Nanobody variants against an SsrA-binding protein

The target is SsrA-binding protein from Erwiniaceae, the partner of tmRNA in rescuing stalled bacterial ribosomes. The site centres on a loop rich in isoleucine near the start of the chain and an adjoining helix that presents lysine and tyrosine side chains.

Target sequence: MLQKKKYQKKSSKIIINKKAYYNYFIEKVFQSGLVLEGWEIKSIRSGKVNISESYIINDRNEMYLCNCLIEPLQMSSNRFSCDPTRKKKLLLHKNEIDFLSLKKKNTGYTMVSLSLFWKKSWCKLEFGLAKGKTAQDKRINLKKREWEQEKLKILKKTKETY

Starting nanobody: QVQLVESGGGLVQPGGSLRLSCAASGFDFSKYFMTWVRQAPGKGPEWIATIVGRGYTFYDDSTKGRFTISRDNAKNTLYLQMTSLKPEDTALYYCAKDFSGPDIRDLSYIDYRGPGTQVTVSS

Structure prediction before any mutation:
Amino acid sequence: MLQKKKYQKKSSKIIINKKAYYNYFIEKVFQSGLVLEGWEIKSIRSGKVNISESYIINDRNEMYLCNCLIEPLQMSSNRFSCDPTRKKKLLLHKNEIDFLSLKKKNTGYTMVSLSLFWKKSWCKLEFGLAKGKTAQDKRINLKKREWEQEKLKILKKTKETY
Amino acid sequence: QVQLVESGGGLVQPGGSLRLSCAASGFDFSKYFMTWVRQAPGKGPEWIATIVGRGYTFYDDSTKGRFTISRDNAKNTLYLQMTSLKPEDTALYYCAKDFSGPDIRDLSYIDYRGPGTQVTVSS
Repeated sequence: MLQKKKYQKKSSKIIINKKAYYNYFIEKVFQSGLVLEGWEIKSIRSGKVNISESYIINDRNEMYLCNCLIEPLQMSSNRFSCDPTRKKKLLLHKNEIDFLSLKKKNTGYTMVSLSLFWKKSWCKLEFGLAKGKTAQDKRINLKKREWEQEKLKILKKTKETY
Repeated sequence: QVQLVESGGGLVQPGGSLRLSCAASGFDFSKYFMTWVRQAPGKGPEWIATIVGRGYTFYDDSTKGRFTISRDNAKNTLYLQMTSLKPEDTALYYCAKDFSGPDIRDLSYIDYRGPGTQVTVSS
């Protein structure tokens, strides 16, 4: 008879967008599910995700998380079509979408990603309705260059077969 | 030089309350994420809560509703208000300054921590 190990609750990761908390005044916080592929779920559980330059858009009355960089885990059968920057649909109620769409029309409001977290087996996005706190375009441009370098490294890895 | 000094621990009966404090110096306190962690005898460290500089908070589910993290940026002090204490809350409680990794709960990325204050809940 196999000896059963008592399962301990594994620590659920909370992936933080620290830049958002530095750069914005967060007025209201929302939680949403995400439509994720299986390989993305595995990578997020391993912390192979970077949301620091991600953003949320409204496209045809749906909300999407864009530029959420996910590095595929190394496996002997790496998927040829893993897209590390695929946009991810937010699972929001209609009244939430309507509210956010109205607020987006107001000057100075934006939607910023704040964290990825787990609620049981579901990966959730926490995001904020926010206004800019400070902006230094030169500093932002330098960090954007660093982000593009990280993205290029991950894209190169993803296209390699072995 | 970064310094974190916890206080407010002690012996308390089940159902009791304690307020822990962490005095911070040597850095611009208001700009950093601050975290409470606990470690019970014979167990690994456990993340409890994190607060950003402007007061937004994150809590572990097991203590949510009983524990409240707060900060006073004018006094450079971090707080943990604990209520409805249970024997399983017995642990060394310490505060931590900031973290370098993406996962707020990954304690291996803590940048600096204090020596801690002992909380003992005994009937």

All structures and binding outcomes here are computational predictions, and none comes from an experiment. Residues are numbered sequentially along each chain, not by an antibody scheme.

In the starting model, the nanobody's CDR3 runs along target residues Ser12 to Lys18, while CDR1 and CDR2 gather around target Tyr21 and Tyr22. Every replacement is in the nanobody. Each mutant is made from and compared with the incumbent, meaning the best design so far, initially the starting nanobody.

1. Q: What does Val52Phe do in CDR2? A: It is predicted to destabilize the complex greatly, and the incumbent stays. Val52 rests against target Tyr21, whereas the mutant has no reliably modelled position on the target. The larger ring may be hard to accommodate in the interface as it stands.

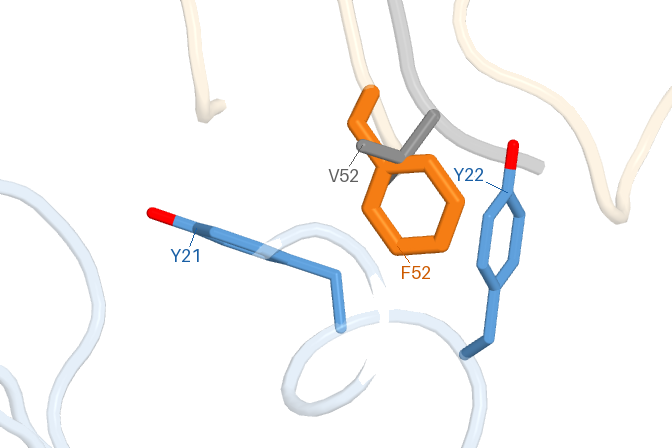
Val52Phe beside target Tyr21 and Tyr22, with the old side chain gray, the new one orange and target residues blue. These views use one predicted model apiece and draw its polar contacts as dashes; some don't hold up in repeat predictions, and the text doesn't count them.

2. Q: How does Tyr32Asp + Phe99Leu fare? A: It scores far below the incumbent and is dropped. Tyr32 in CDR1 only grazes target Tyr22, while Phe99 in CDR3 lies against target Ile16 and Lys18 and hydrogen bonds to that lysine through its backbone. The mutant, lacking both rings, cannot be placed with confidence, and neither replacement can be singled out.

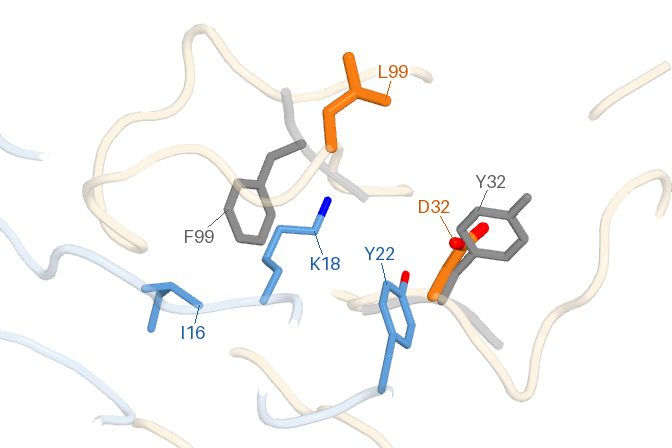
Tyr32Asp + Phe99Leu laid onto the incumbent's pose, with target Ile16, Lys18 and Tyr22.

3. Q: What follows from Pro102Arg in CDR3? A: A large destabilization is predicted, so the incumbent holds. Pro102 touches target Ile15 and shares a backbone hydrogen bond with target Ile16. Exchanging a rigid ring for a long, charged chain may unsettle this version of the loop, though the mutant's model is too uncertain to show it.

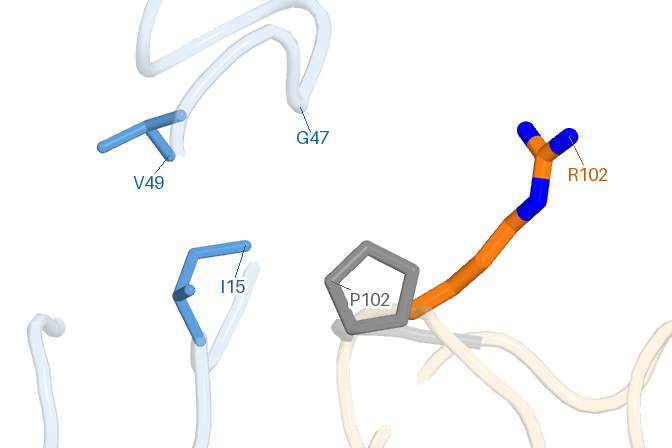
Pro102Arg overlaid on the incumbent's pose, with target Ile15, Gly47 and Val49.

4. Q: Where does Lys31Thr + Arg54Leu rank? A: It scores far below the incumbent and is set aside. The backbone of Lys31 in CDR1 hydrogen bonds to target Tyr22. Arg54 in CDR2 leans on target Tyr21 and bonds to the target backbone at Tyr21 and Tyr24, near the like charge of target Lys133. Leucine would remove that repulsion but also those bonds. No dependable pose emerges, and either replacement could be responsible.

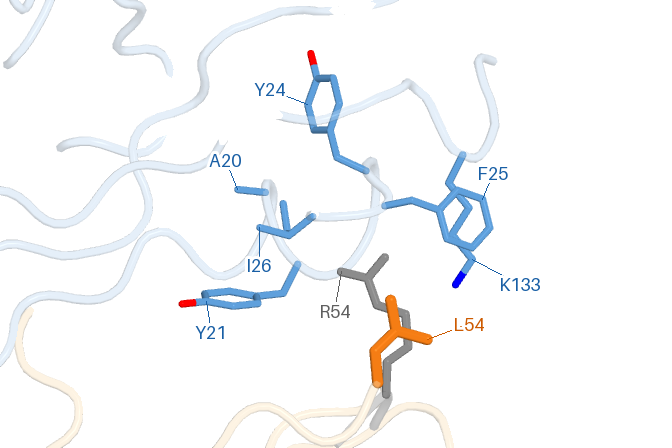
Arg54Leu on the incumbent's pose, with target Tyr21, Tyr24, Lys133 and nearby residues.

5. Q: What is the effect of Phe99Gly? A: The mutant is predicted to destabilize the complex severely and is not kept. Glycine removes the ring that covers target Ile16 and Lys18, and the nanobody's placement becomes uncertain. With the rest of CDR3 unchanged, perhaps nothing makes up for the lost packing.

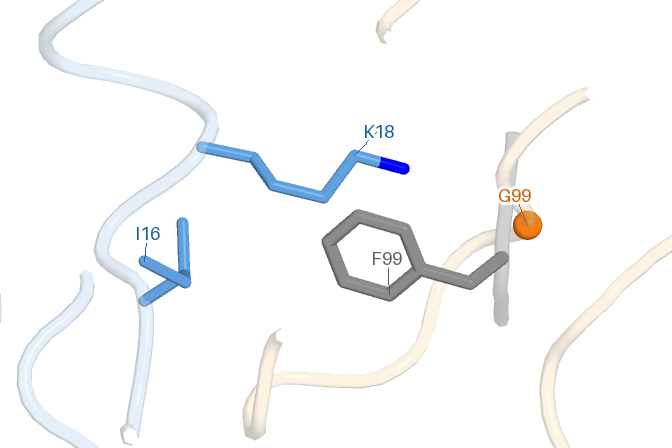
Phe99Gly on the incumbent's pose, with target Ile16 and Lys18.

6. Q: How does Tyr56Arg + Asp103Trp compare? A: It scores far below the incumbent, which remains. Tyr56 in CDR2 contacts target Tyr21. Asp103 in CDR3 lies against target Lys13 and Ile15, forming a salt bridge with the lysine and a hydrogen bond to the backbone of target Ile14. Losing the acid is a plausible cost, but the mutant has no trustworthy pose and the two effects cannot be separated.

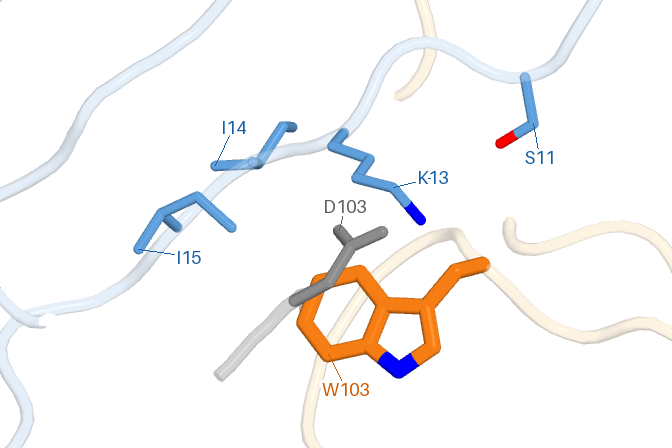
Asp103Trp on the incumbent's pose, with target Ser11, Lys13, Ile14 and Ile15.

7. Q: What happens with Tyr56Phe + Arg105Gly? A: The pair is predicted to destabilize the complex strongly and is discarded. Position 56 keeps the ring that meets target Tyr21 but loses its hydroxyl. Position 105 in CDR3 loses the side chain that touches target Ile14 and bonds to the backbone of target Ser12. Either loss might matter, and the unreliable model cannot say which.

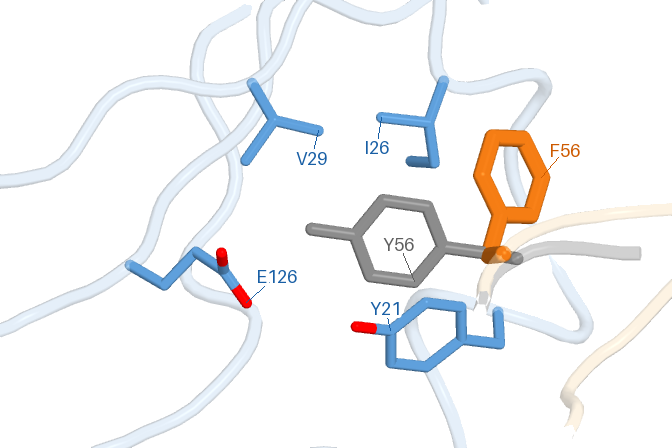
Tyr56Phe on the incumbent's pose, with target Tyr21, Ile26, Val29 and Glu126.

8. Q: What comes of Lys31Arg + Pro102Gly? A: This mutant scores far below the incumbent and goes no further. Arginine preserves the charge at position 31, whose bond to target Tyr22 uses the backbone. Glycine removes the proline ring beside target Ile15 and may loosen CDR3. That is the more drastic change chemically, but no firm pose is found and its role is not isolated.

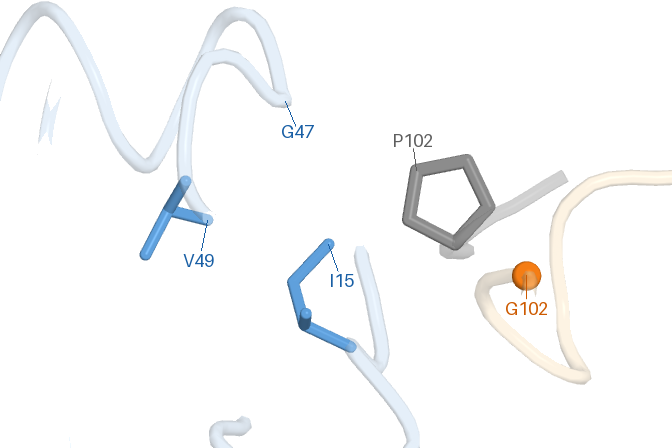
Pro102Gly on the incumbent's pose, with target Ile15, Gly47 and Val49.

9. Q: How does Phe99Gln fare? A: It is predicted to destabilize the complex greatly, leaving the incumbent in place. A flexible, polar amide is probably a poor substitute for the ring against target Ile16 and the hydrocarbon stem of target Lys18. The mutant's own contacts cannot be read with confidence.

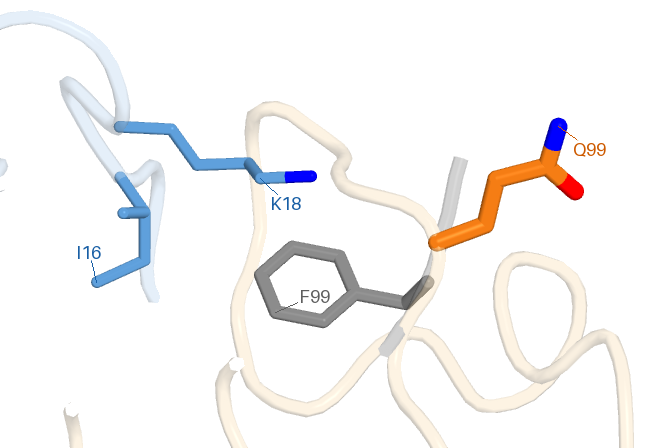
Phe99Gln on the incumbent's pose, with target Ile16 and Lys18.

10. Q: What does Phe99Gly + Pro102Arg do? A: It scores above the incumbent, and both replacements are carried forward. Arg102 gives up proline's contact with target Ile15 but keeps the backbone bond to target Ile16. It also hydrogen bonds to the backbone of target Val49, touches target Asn50 and forms a salt bridge with target Glu150. Gly99 retains the backbone bond to target Lys18. Elsewhere, the backbones of nanobody Gly101 and Lys31 gain bonds to target Lys18 and Arg139 respectively, while nanobody Trp47 leaves target Ile14 and nanobody Phe58 leaves target Tyr21. Each replacement alone scores far below the start, so the benefit depends on the pairing. Glycine may give the loop the room or freedom to position the arginine.

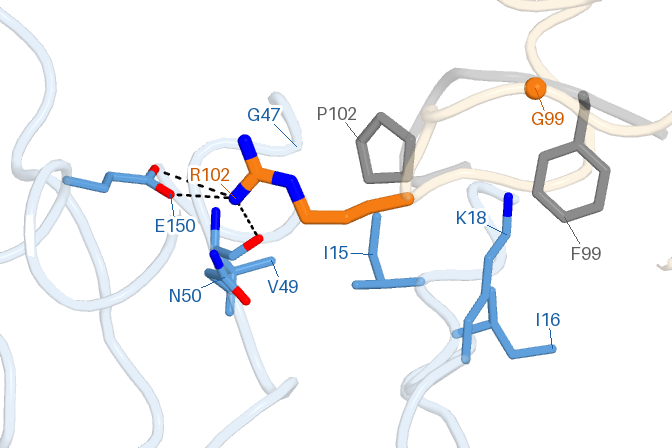
Phe99Gly + Pro102Arg among target residues including Ile16, Lys18, Val49, Asn50 and Glu150.

11. Q: What is the effect of Ile104Val in CDR3? A: A large destabilization is predicted, and the incumbent keeps isoleucine. Ile104 pairs its backbone with target Ile14 and nestles against target Ile14 and Ile16. Valine is just one carbon smaller, yet the mutant has no convincing placement, suggesting that this hydrophobic patch needs a longer side chain.

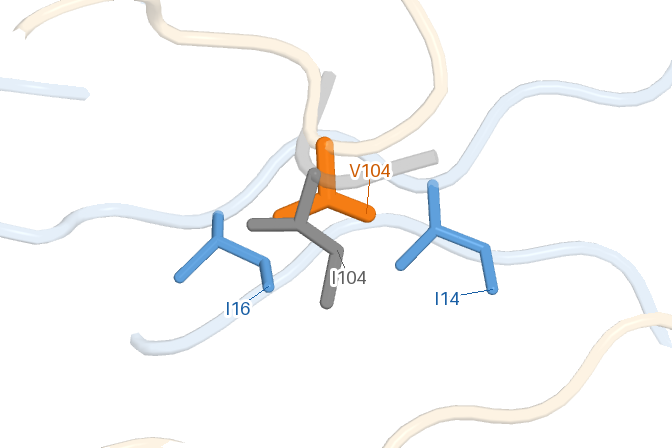
Ile104Val beside target Ile14 and Ile16.

12. Q: Where does Ser100Asp in CDR3 rank? A: It is predicted to stabilize the complex and becomes the incumbent. Ser100 hydrogen bonds to target Lys143 through its backbone. Aspartate preserves that bond and adds a salt bridge to the same lysine, an attraction that appears to outweigh the nearby negative charge of target Glu146.

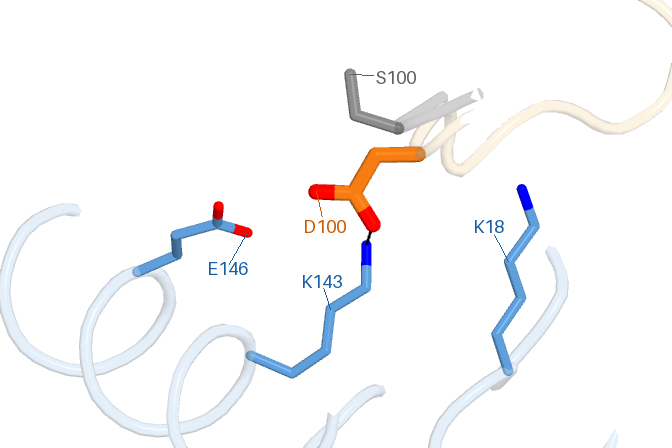
Ser100Asp with target Lys18, Lys143 and Glu146.

13. Q: What follows from Asp103Gly? A: The mutant scores far below the incumbent and is dropped. Glycine can supply neither the salt bridge and packing with target Lys13 nor the side-chain hydrogen bond to the backbone of target Ile14. The modelled arrangement becomes unreliable, consistent with Asp103 anchoring this part of CDR3.

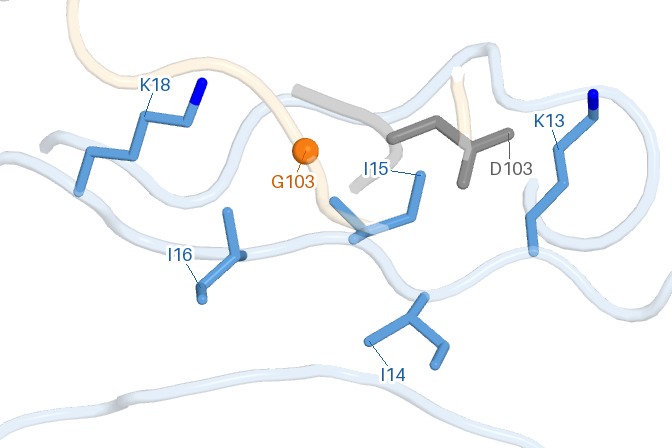
Asp103Gly on the incumbent's pose, with target Lys13, Ile14, Ile15, Ile16 and Lys18.

14. Q: How does Val52Phe + Ile104Leu compare? A: It scores above the incumbent and takes its place. Phe52 reaches target Tyr22 as well as Tyr21, while Leu104 keeps isoleucine's backbone bond and its packing against target Ile14 and Ile16. Nanobody Phe33 gains contact with target Tyr22 and nanobody Phe58 returns to target Tyr21, although Phe58 and nanobody Arg105 lose touch with target Ile14. Broader aromatic packing may help, but neither replacement earns the credit alone. The contrast with mutant 1 could reflect Leu104, the earlier CDR3 changes or both.

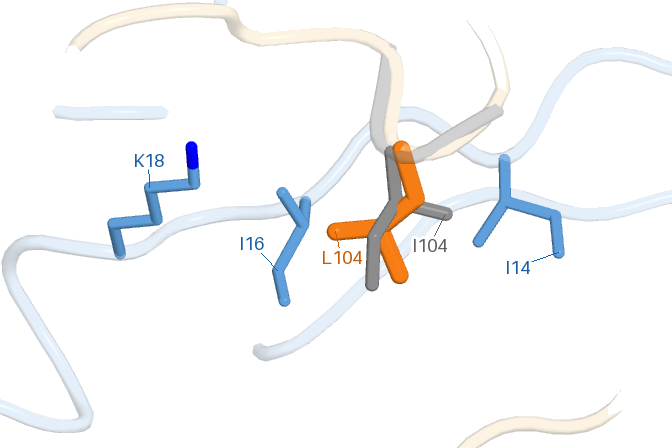
Ile104Leu with target Ile14, Ile16 and Lys18.

15. Q: What happens with Asp98Trp in CDR3? A: It is predicted to destabilize the complex severely, so aspartate stays. Asp98 forms a salt bridge with target Lys18, which tryptophan only brushes. The backbones of nanobody Lys31, Asp100 and Gly101 also lose their bonds to target Arg139, Lys143 and Lys18 respectively. The missing charge or the added bulk seems to disturb the surrounding network.

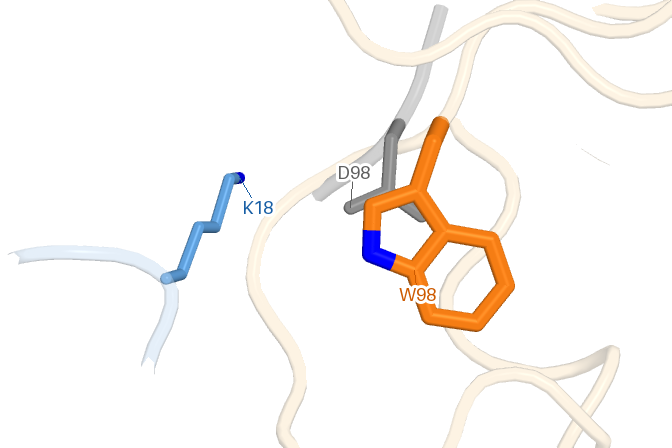
Asp98Trp beside target Lys18.

16. Q: What comes of Asp98Asn + Gly99Arg? A: It scores far below the incumbent and is not adopted. Asparagine neutralizes the salt-bridge partner of target Lys18, and arginine adds bulk and positive charge where the glycine backbone bonds to that lysine. Both could be unfavorable, but the model is too uncertain to apportion the effect.

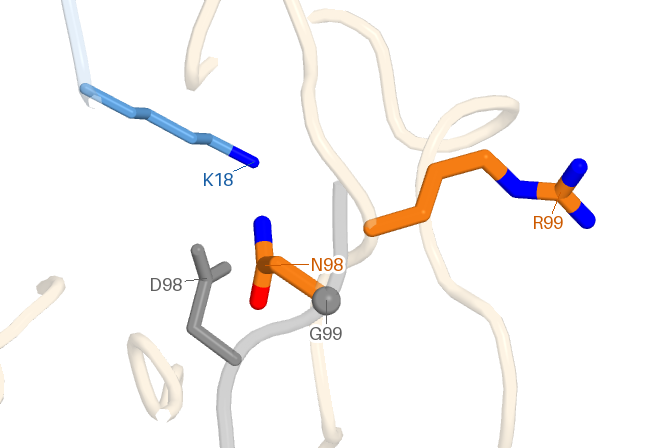
Asp98Asn + Gly99Arg beside target Lys18.

The best design overall is mutant 14, which carries Val52Phe + Phe99Gly + Ser100Asp + Pro102Arg + Ile104Leu. It scores far above the starting nanobody, and its interface is predicted with confidence.

Final nanobody: QVQLVESGGGLVQPGGSLRLSCAASGFDFSKYFMTWVRQAPGKGPEWIATIFGRGYTFYDDSTKGRFTISRDNAKNTLYLQMTSLKPEDTALYYCAKDGDGRDLRDLSYIDYRGPGTQVTVSS

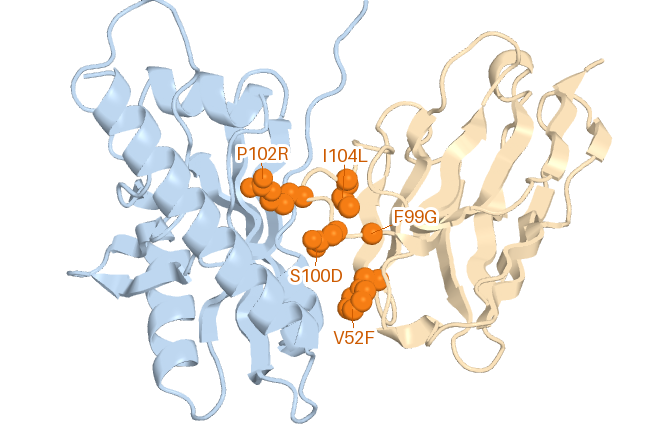
The whole final complex, with the target pale blue, the nanobody pale orange and side chains that differ from the start as orange spheres.

Against this target, the predictions favor a CDR3 that pairs its backbone with target Ile14 and Ile16 and matches the surrounding charges. That means aspartates at nanobody positions 98, 100 and 103, facing target Lys18, Lys143 and Lys13 respectively, and Arg102 reaching target Glu150 with Gly99 as its companion. They also favor leucine at nanobody position 104 against the target's isoleucines, together with an aromatic cluster of nanobody Phe33, Phe52, Tyr56 and Phe58 around target Tyr21 and Tyr22.

The predictions argue against removing the acid at nanobody position 98 or 103, shortening the side chain at 104, or introducing Gly99 or Arg102 without the other. Phe52 likewise appears favorable only alongside other changes, so a replacement at this interface is best judged in the company of the residues it must work with.